Q: The target is a PAS domain-containing protein from Ferrovibrio, possibly just one domain of it, with this sequence: MILEGNPVLKAARDFWRSLPQPVNIPDIRLLDVATIPREILPHLIIAETTNANFDLSRFRLVGSEIGRWFREMPEGMDAKAYGQLTDPAYIRHMRDTLAELIQRRRPIYCRSLYTLPADGDTSATLVTAERLALPMADGGTAVGCVLIVETLHVTGGLEGPLRLLPPERHVVVRHDALEVVALL

The starting design is a 71-residue minibinder: DEFKEVARILKDNLEKNLTDEMFKKLPEELRKFVPATFKAADDGDEDEKDKFLDLIMEHQPKLDAFIKRNR

Predicted starting complex, target first:
Amino acid sequence: MILEGNPVLKAARDFWRSLPQPVNIPDIRLLDVATIPREILPHLIIAETTNANFDLSRFRLVGSEIGRWFREMPEGMDAKAYGQLTDPAYIRHMRDTLAELIQRRRPIYCRSLYTLPADGDTSATLVTAERLALPMADGGTAVGCVLIVETLHVTGGLEGPLRLLPPERHVVVRHDALEVVALL
Amino acid sequence: DEFKEVARILKDNLEKNLTDEMFKKLPEELRKFVPATFKAADDGDEDEKDKFLDLIMEHQPKLDAFIKRNR
């Protein structure tokens, strides 16, 4: 229902549900990247999580649309280096999502609302992000990896990297991370 | 302040990207959302802030798809 208007996220959920789940979630070691649907791949991040601090530790794959929108999350980058290159508010938001993902061991749907300031010839722009986080094991029973699929929705065209505003600016960050059951 | 800034940004984006012809073709739910955005930008009620932000996140993806499809 909630993903019905977003074919990319619906495809991502359906793909995740189709995978073998040997420990009640799929295992990234059994995932054949070649089988990932083409419509989700540009929007896909595959990230490791290696500690109880609910942090992403390393990006294994960053889809081409993500790289175009978010100035860069190079594959192999750890979360500390990423935080130095992007807005801390985005990182904190992802940490909250990861905490829910690890606790529930189920897909988490999020919506976020951002503003992008005017930039030279570019007018200020409003962006709605829809995001699906999908838990994966990495050879054990714990969540060791996350598939993140994200689509950005703008009115007026968005060019160049996104700039997430600091949390104290409170640029309408709405987080609907608790829609898990409705997605299944 | 933050609420009105968001509403003004969306209003400006709509004025640049949604033609009168496109507006006539909008699904009813989106057709109501556009005037609500303009009212929020001009004279928004802070008591309705959370409801408006929910409407933005629900409707902007649909509106973006509509505009791209009808360009």
């Amino acid at each position: 229902m909630i993903l019905e208007g977003n074919p990319v996220l619906k495809a991502a959920r359906d793909f995740w549900r189709s995978l073998p789940q040997p420990v009640n979630i799929p295992d990234i070691r059994l995932l054949d990247v070649a089988t990932i649907p083409r419509e989700i791949l540009p929007h896909l991040i595959i990230a490791e999580t290696t500690n109880a601090n609910f942090d992403l530790s390393r990006f294994r794959l960053v889809g081409s649309e993500i790289g175009r929108w978010f100035r860069e999350m190079p594959e192999g980058m750890d979360a500390k280096a990423y935080g130095q290159l992007t807005d801390p508010a985005y990182i904190r938001h992802m940490r909250d999502t990861l905490a829910e993902l690890i606790q529930r061991r189920r897909p988490i749907y999020c919506r976020s609302l951002y503003t992008l300031p005017a930039d030279g010839d570019t007018s200020a722009t409003l962006v709605t992000a829809e995001r699906l986080a999908l838990p994966m094991a990495d050879g054990g029973t714990a969540v060791g990896c996350v598939l993140i699929v994200e689509t950005l929705h703008v009115t007026g065209g968005l060019e160049g990297p996104l700039r997430l505003l600091p949390p104290e600016r409170h640029v309408v960050v709405r987080h609907d991370a608790l829609e898990v059951v409705a997605l299944l | 302040d933050e609420f009105k800034e968001v509403a003004r940004i969306l209003k400006d984006n709509l004025e640049k990207n949604l033609t009168d012809e496109m507006f006539k073709k909008l699904p009813e739910e989106l057709r109501k959302f556009v005037p609500a955005t303009f009212k929020a930008a001009d004279d928004g009620d802070e008591d309705e802030k959370d409801k408006f932000l929910d409407l933005i996140m629900e409707h902007q993806p649909k509106l973006d798809a509509f505009i791209k499809r009808n360009r």

Where do they meet?

A: Mainly along the target's strands and the neighbouring loops. All structures and binding outcomes here are computed, not measured. Target residues named here are all numbered above 100, so lower numbers belong to the binder.

From binder helix 1, V6, I9 and L10 gather around target L126, while N13 and K16 hydrogen-bond to the stretch from S123 to L126. From helix 4, I56 and M57 cover target L113, and D54 forms a salt bridge with R174. Q60 hydrogen-bonds around target T128, and D64 to the backbone of V154.

Q: What does E2K with L14Q do?

A: It is predicted to bind far more weakly, and the model cannot place it reliably. Both positions are in helix 1, where E2 only grazes target V172 and L14 grazes T155. Such faint contacts do not explain the loss. The starting design remains the parent sequence, the best so far, on which the next mutant is built.

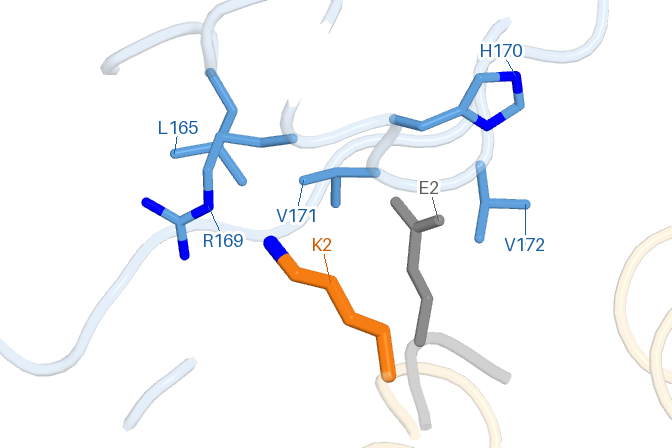
E2K overlaid on the parent's pose near target V171 and V172, with the old side chain gray, the new one orange and target residues blue. The close-ups each come from a single predicted structure, whose polar contacts are dashed; the discussion ignores those that don't recur across predictions.

Q: And I9V with K16M, both in helix 1?

A: This is a poorer predicted binder and is dropped. I9 spans target T115, A124, T125 and L126, but the shorter valine reaches only A124. Methionine cannot replace the hydrogen bond from K16 to target S123. Either change could be responsible.

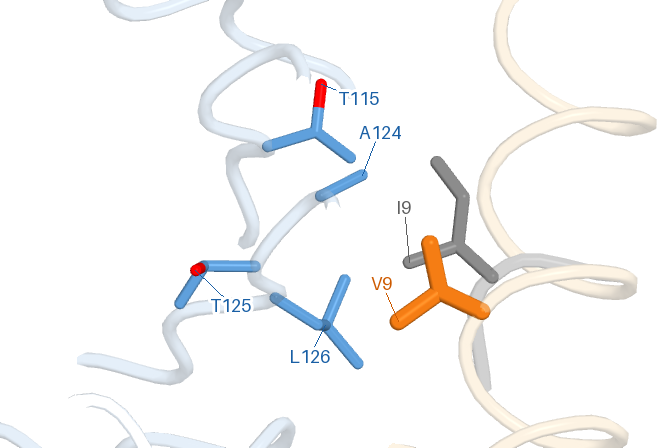
I9V beside target T115, A124, T125 and L126.

Q: What about E29P in helix 3 and R69A in helix 4?

A: They give a predicted gain, and both enter the parent sequence. Neither position has a lasting contact with the target before or after, so contacts offer no explanation. An effect on the binder's own fold is possible.

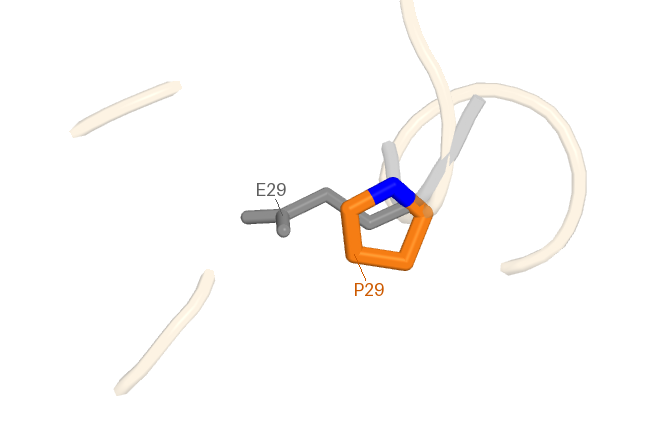
E29P, with no target residue close enough to draw.

Q: How do L10M, E58D and H59N fare?

A: The mutant is predicted to bind more tightly and becomes the parent sequence. In helix 1, the longer, flexible M10 keeps target L126 and also reaches T155. In helix 4, D58 forms a salt bridge with target R111, which E58 only brushes, so the shorter acid seems better placed. Position 59 stays off the interface. Both new contacts may help, but neither is tested alone.

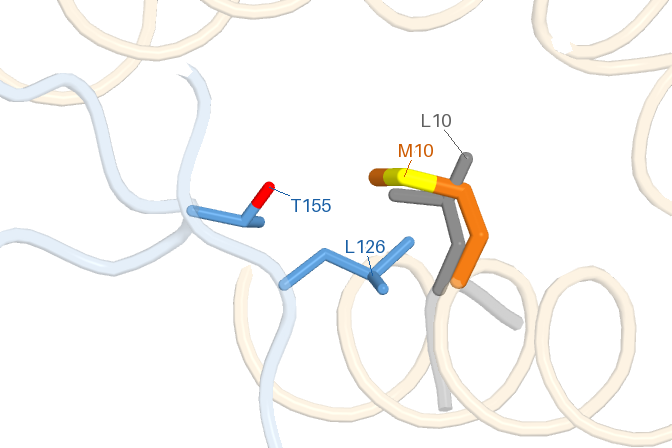
L10M beside target L126 and T155.

Q: What happens with T37S and Q60A?

A: The result is a better predicted binder, and both changes are kept. Position 37, in helix 3, has no regular target contact either way. In helix 4, Q60 hydrogen-bonds to target T128, T155 and the backbone of L126 and T128, whereas alanine simply rests against T128. Meanwhile binder N13 gains a hydrogen bond to T155, and N17 one to the G156 backbone. Perhaps the smaller side chain lets helix 1 settle more favorably.

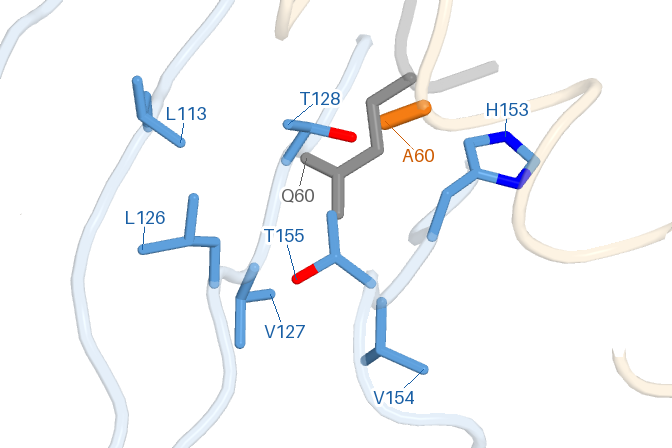
Q60A among target L126, T128, H153 and T155.

Q: What comes of I9E with D54E?

A: A large predicted loss, with no dependable placement, so the parent sequence stands. I9E puts a charge where isoleucine covers target L126 and its neighbours, which is probably costly. D54E lengthens a helix 4 acid that pairs with target R111 and R174 but also lies near the like-charged D176.

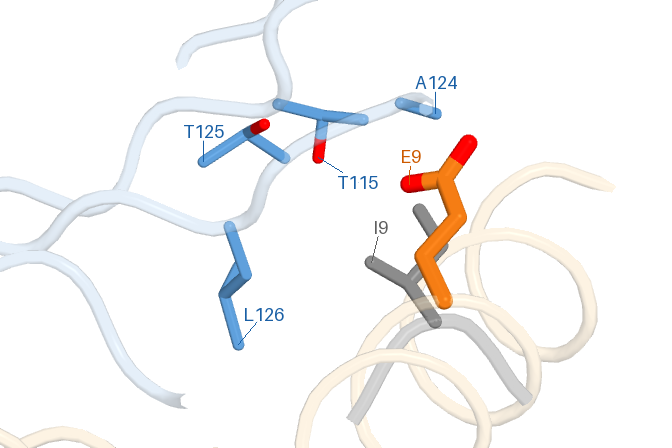
I9E beside target T115, A124, T125 and L126.

Q: And V6L with D58G?

A: The pair is predicted to bind much more weakly and is discarded. V6 touches target L126 and V173, while leucine, though larger, keeps only V173. Glycine removes the salt bridge from position 58 to target R111 and may loosen helix 4. Binder D54 loses its bridge to R111 too.

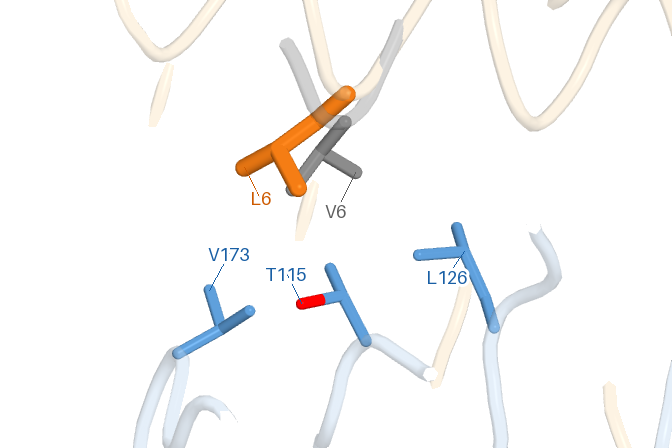
V6L near target T115, L126 and V173.

Q: How about I56S and K68N, both in helix 4?

A: This is a far poorer predicted binder, and neither change stays. Small, polar serine gives up the hydrophobic contact of I56 with target L113 and L126, and just skims T128. K68 lies along target G157 and E159 and hydrogen-bonds to the L158 backbone, but the shorter asparagine hardly reaches G157. Both losses plausibly contribute.

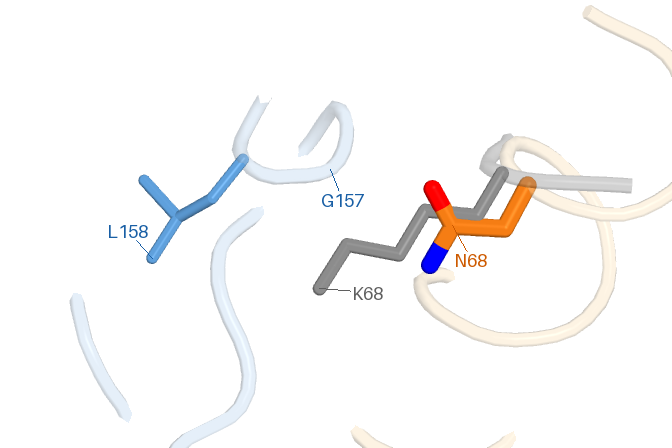
K68N near target G157 and L158, with the old binder overlaid on the new pose.

Q: What do L53A and D64N do in that helix?

A: They bring a large predicted loss, leave the binding position uncertain and are dropped. L53 lies against target L113, V173 and R174, a space alanine is unlikely to fill. D64 meets target H153 and hydrogen-bonds to the V154 backbone. Asparagine keeps its size but lacks its charge, which may matter there.

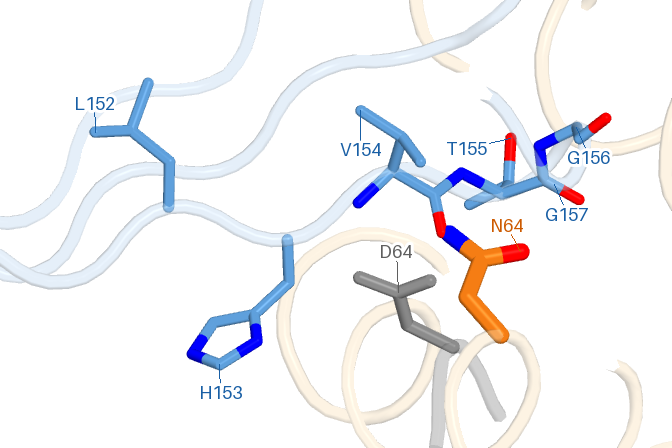
D64N overlaid on the parent's pose near target H153, V154 and T155.

Q: And M57E with D64L?

A: Binding is predicted to be far weaker, with no trustworthy arrangement, so the parent sequence is unchanged. M57 lies against target R111 and L113. Glutamate might pair with the arginine, but it also brings charge to the leucine and to an already acidic part of the binder. A leucine side chain at 64 cannot hydrogen-bond to target V154.

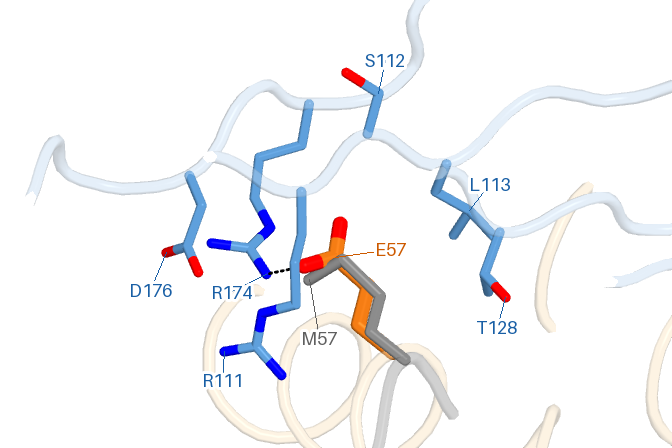
M57E among target R111, L113, R174 and D176.

Q: What about I9Q with L53M?

A: It is a much poorer predicted binder and is set aside. M53 retains leucine's contacts with target L113, V173 and R174. Polar Q9 keeps target T115 and L126 but loses A124 and T125, and binder N13 and N17 lose hydrogen bonds to the A124 and G156 backbone. That suggests a poorer fit for helix 1, without clearing L53M.

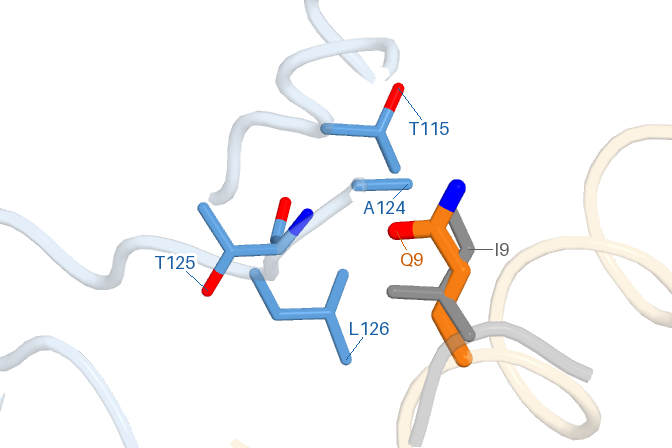
I9Q beside target T115, A124, T125 and L126.

Q: How do E2D, I9S and R71K fare?

A: The predicted loss is large, the placement is unreliable, and none is kept. E2 only brushes target V171 to V173, but serine at 9 removes much of the hydrophobic surface facing L126. R71, at the binder's tail, bonds to the target's G157 backbone and pairs with E159. Lysine keeps the charge but may not manage both.

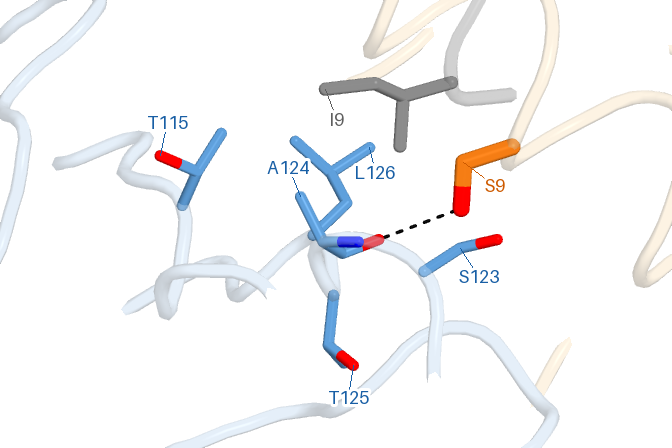
I9S near target T115, A124, T125 and L126.

Q: What happens with I56F and A60S?

A: This mutant is predicted to bind far more weakly and is not kept. F56 still touches target L113 and L126, and S60 adds a hydrogen bond to T128. However, binder M10 loses T155, L53 loses L113, and N17 loses its bond to G156. The added bulk may nudge both helices out of place.

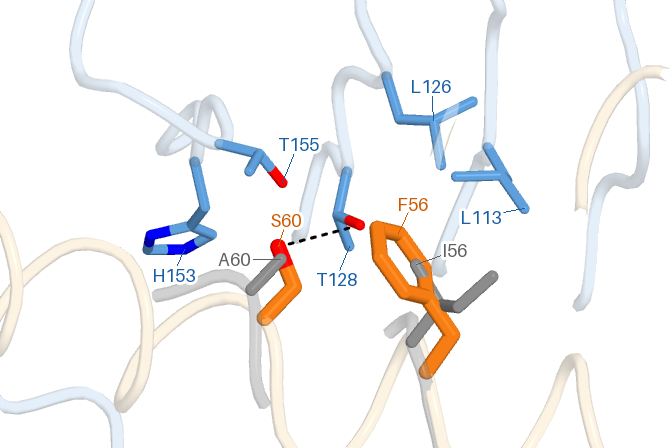
I56F and A60S near target L113, L126 and T128.

Q: And E2D with V6L?

A: They make a far poorer predicted binder, so the parent sequence stays. D2 loses its faint touch on the target, and L6 again keeps V173 but misses L126. Binder I9 also loses T115, and K16 its bond to S123. With different partner changes, V6L shows the same defect, suggesting that valine's compact shape fits better.

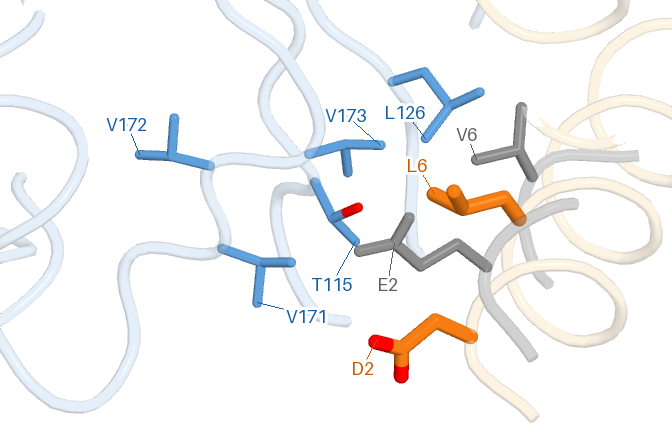
V6L and E2D near target L126, V171, V172 and V173.

Q: What does E2P with I56V do?

A: It produces a large predicted loss and is dropped. P2 gains contact with target V173, but the shorter V56 touches only L113 and no longer L126. Binder L53 also loses L113, and D50 its salt bridge to R174. Smaller and larger replacements at 56 both accompany losses, so isoleucine may be a close fit.

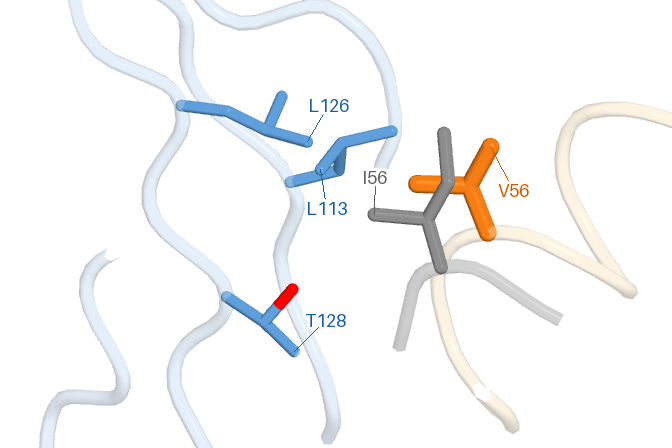
I56V beside target L113, L126 and T128.

Q: How about E2A, I9H and R71Y?

A: Predicted binding is much weaker, the model finds no convincing placement, and the changes are discarded. E2 has little contact to lose. Histidine puts a polar ring where I9 meets target L126, and tyrosine cannot form the salt bridge of R71 with target E159. Either could be the cause.

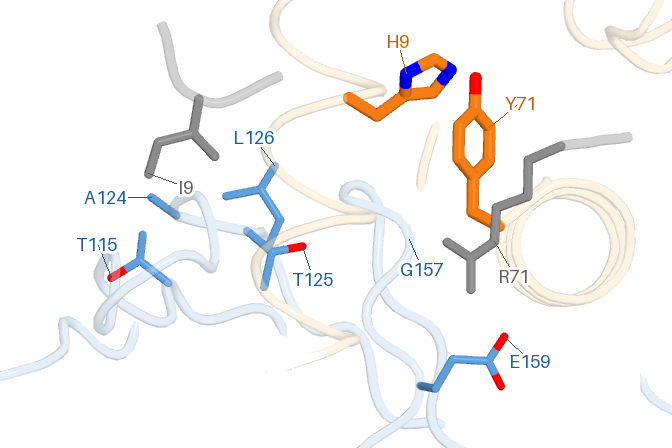
I9H and R71Y overlaid on the parent's pose near target A124, L126, G157 and E159.

Q: And E2F, I9V and D54R?

A: This is a far poorer predicted binder, and it sits differently on the target. F2 only skims target V172, while V9 keeps A124 to L126 but loses T115. R54 gives up the salt bridges to target R111 and R174 and puts positive charge beside R111. That repulsion is a likely contributor, though I9V also appears in an earlier predicted loss.

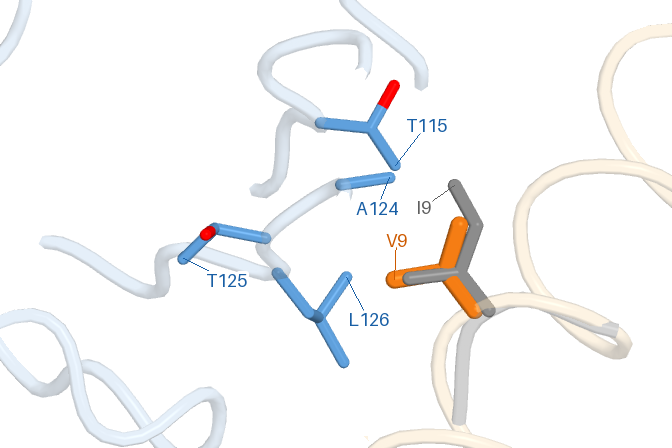
I9V beside target T115, A124, T125 and L126.

Q: Which design comes out best overall?

A: The one carrying L10M, E29P, T37S, E58D, H59N, Q60A and R69A. It is predicted to bind far more tightly than the starting design, with a confidently modelled interface. Its sequence is: DEFKEVARIMKDNLEKNLTDEMFKKLPEPLRKFVPASFKAADDGDEDEKDKFLDLIMDNAPKLDAFIKANR

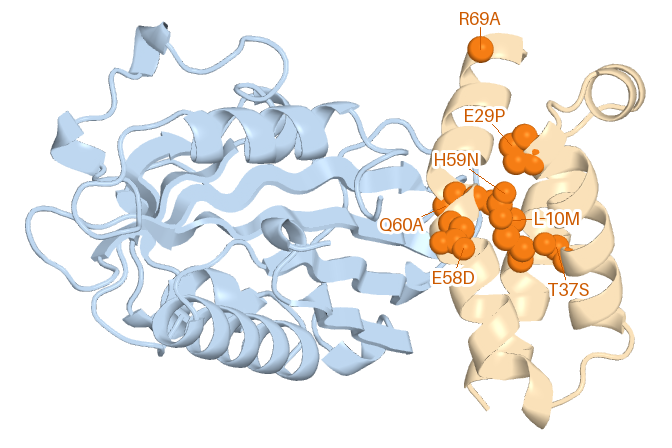
The whole final complex, target pale blue and binder pale orange, with side chains that differ from the start as orange spheres.

Q: What does this target want from a binder?

A: Every mutant combines changes, so the case for any one position is an inference. The predictions favor a closely fitted hydrophobic centre over target L113, L126 and V173. It comes from branched side chains at binder V6, I9, L53 and I56, flexible methionines at 10 and 57, and a small alanine at 60 against target T128.

Around that centre, they favor short acids at binder 50, 54 and 58, facing target R111 and R174. N13, K16, N17 and D64 supply hydrogen bonds to the target's stretches at S123 to A124 and V154 to G156. The long, basic K68 and R71 reach target G157 to E159.

They disfavor polar or shorter side chains at 9, resizing 6 or 56, and removing or reversing the charges that face the target's arginines. An extra hydrogen bond is not enough reason for a change either: alanine at 60 makes none from its side chain, yet it belongs to the best predicted binder.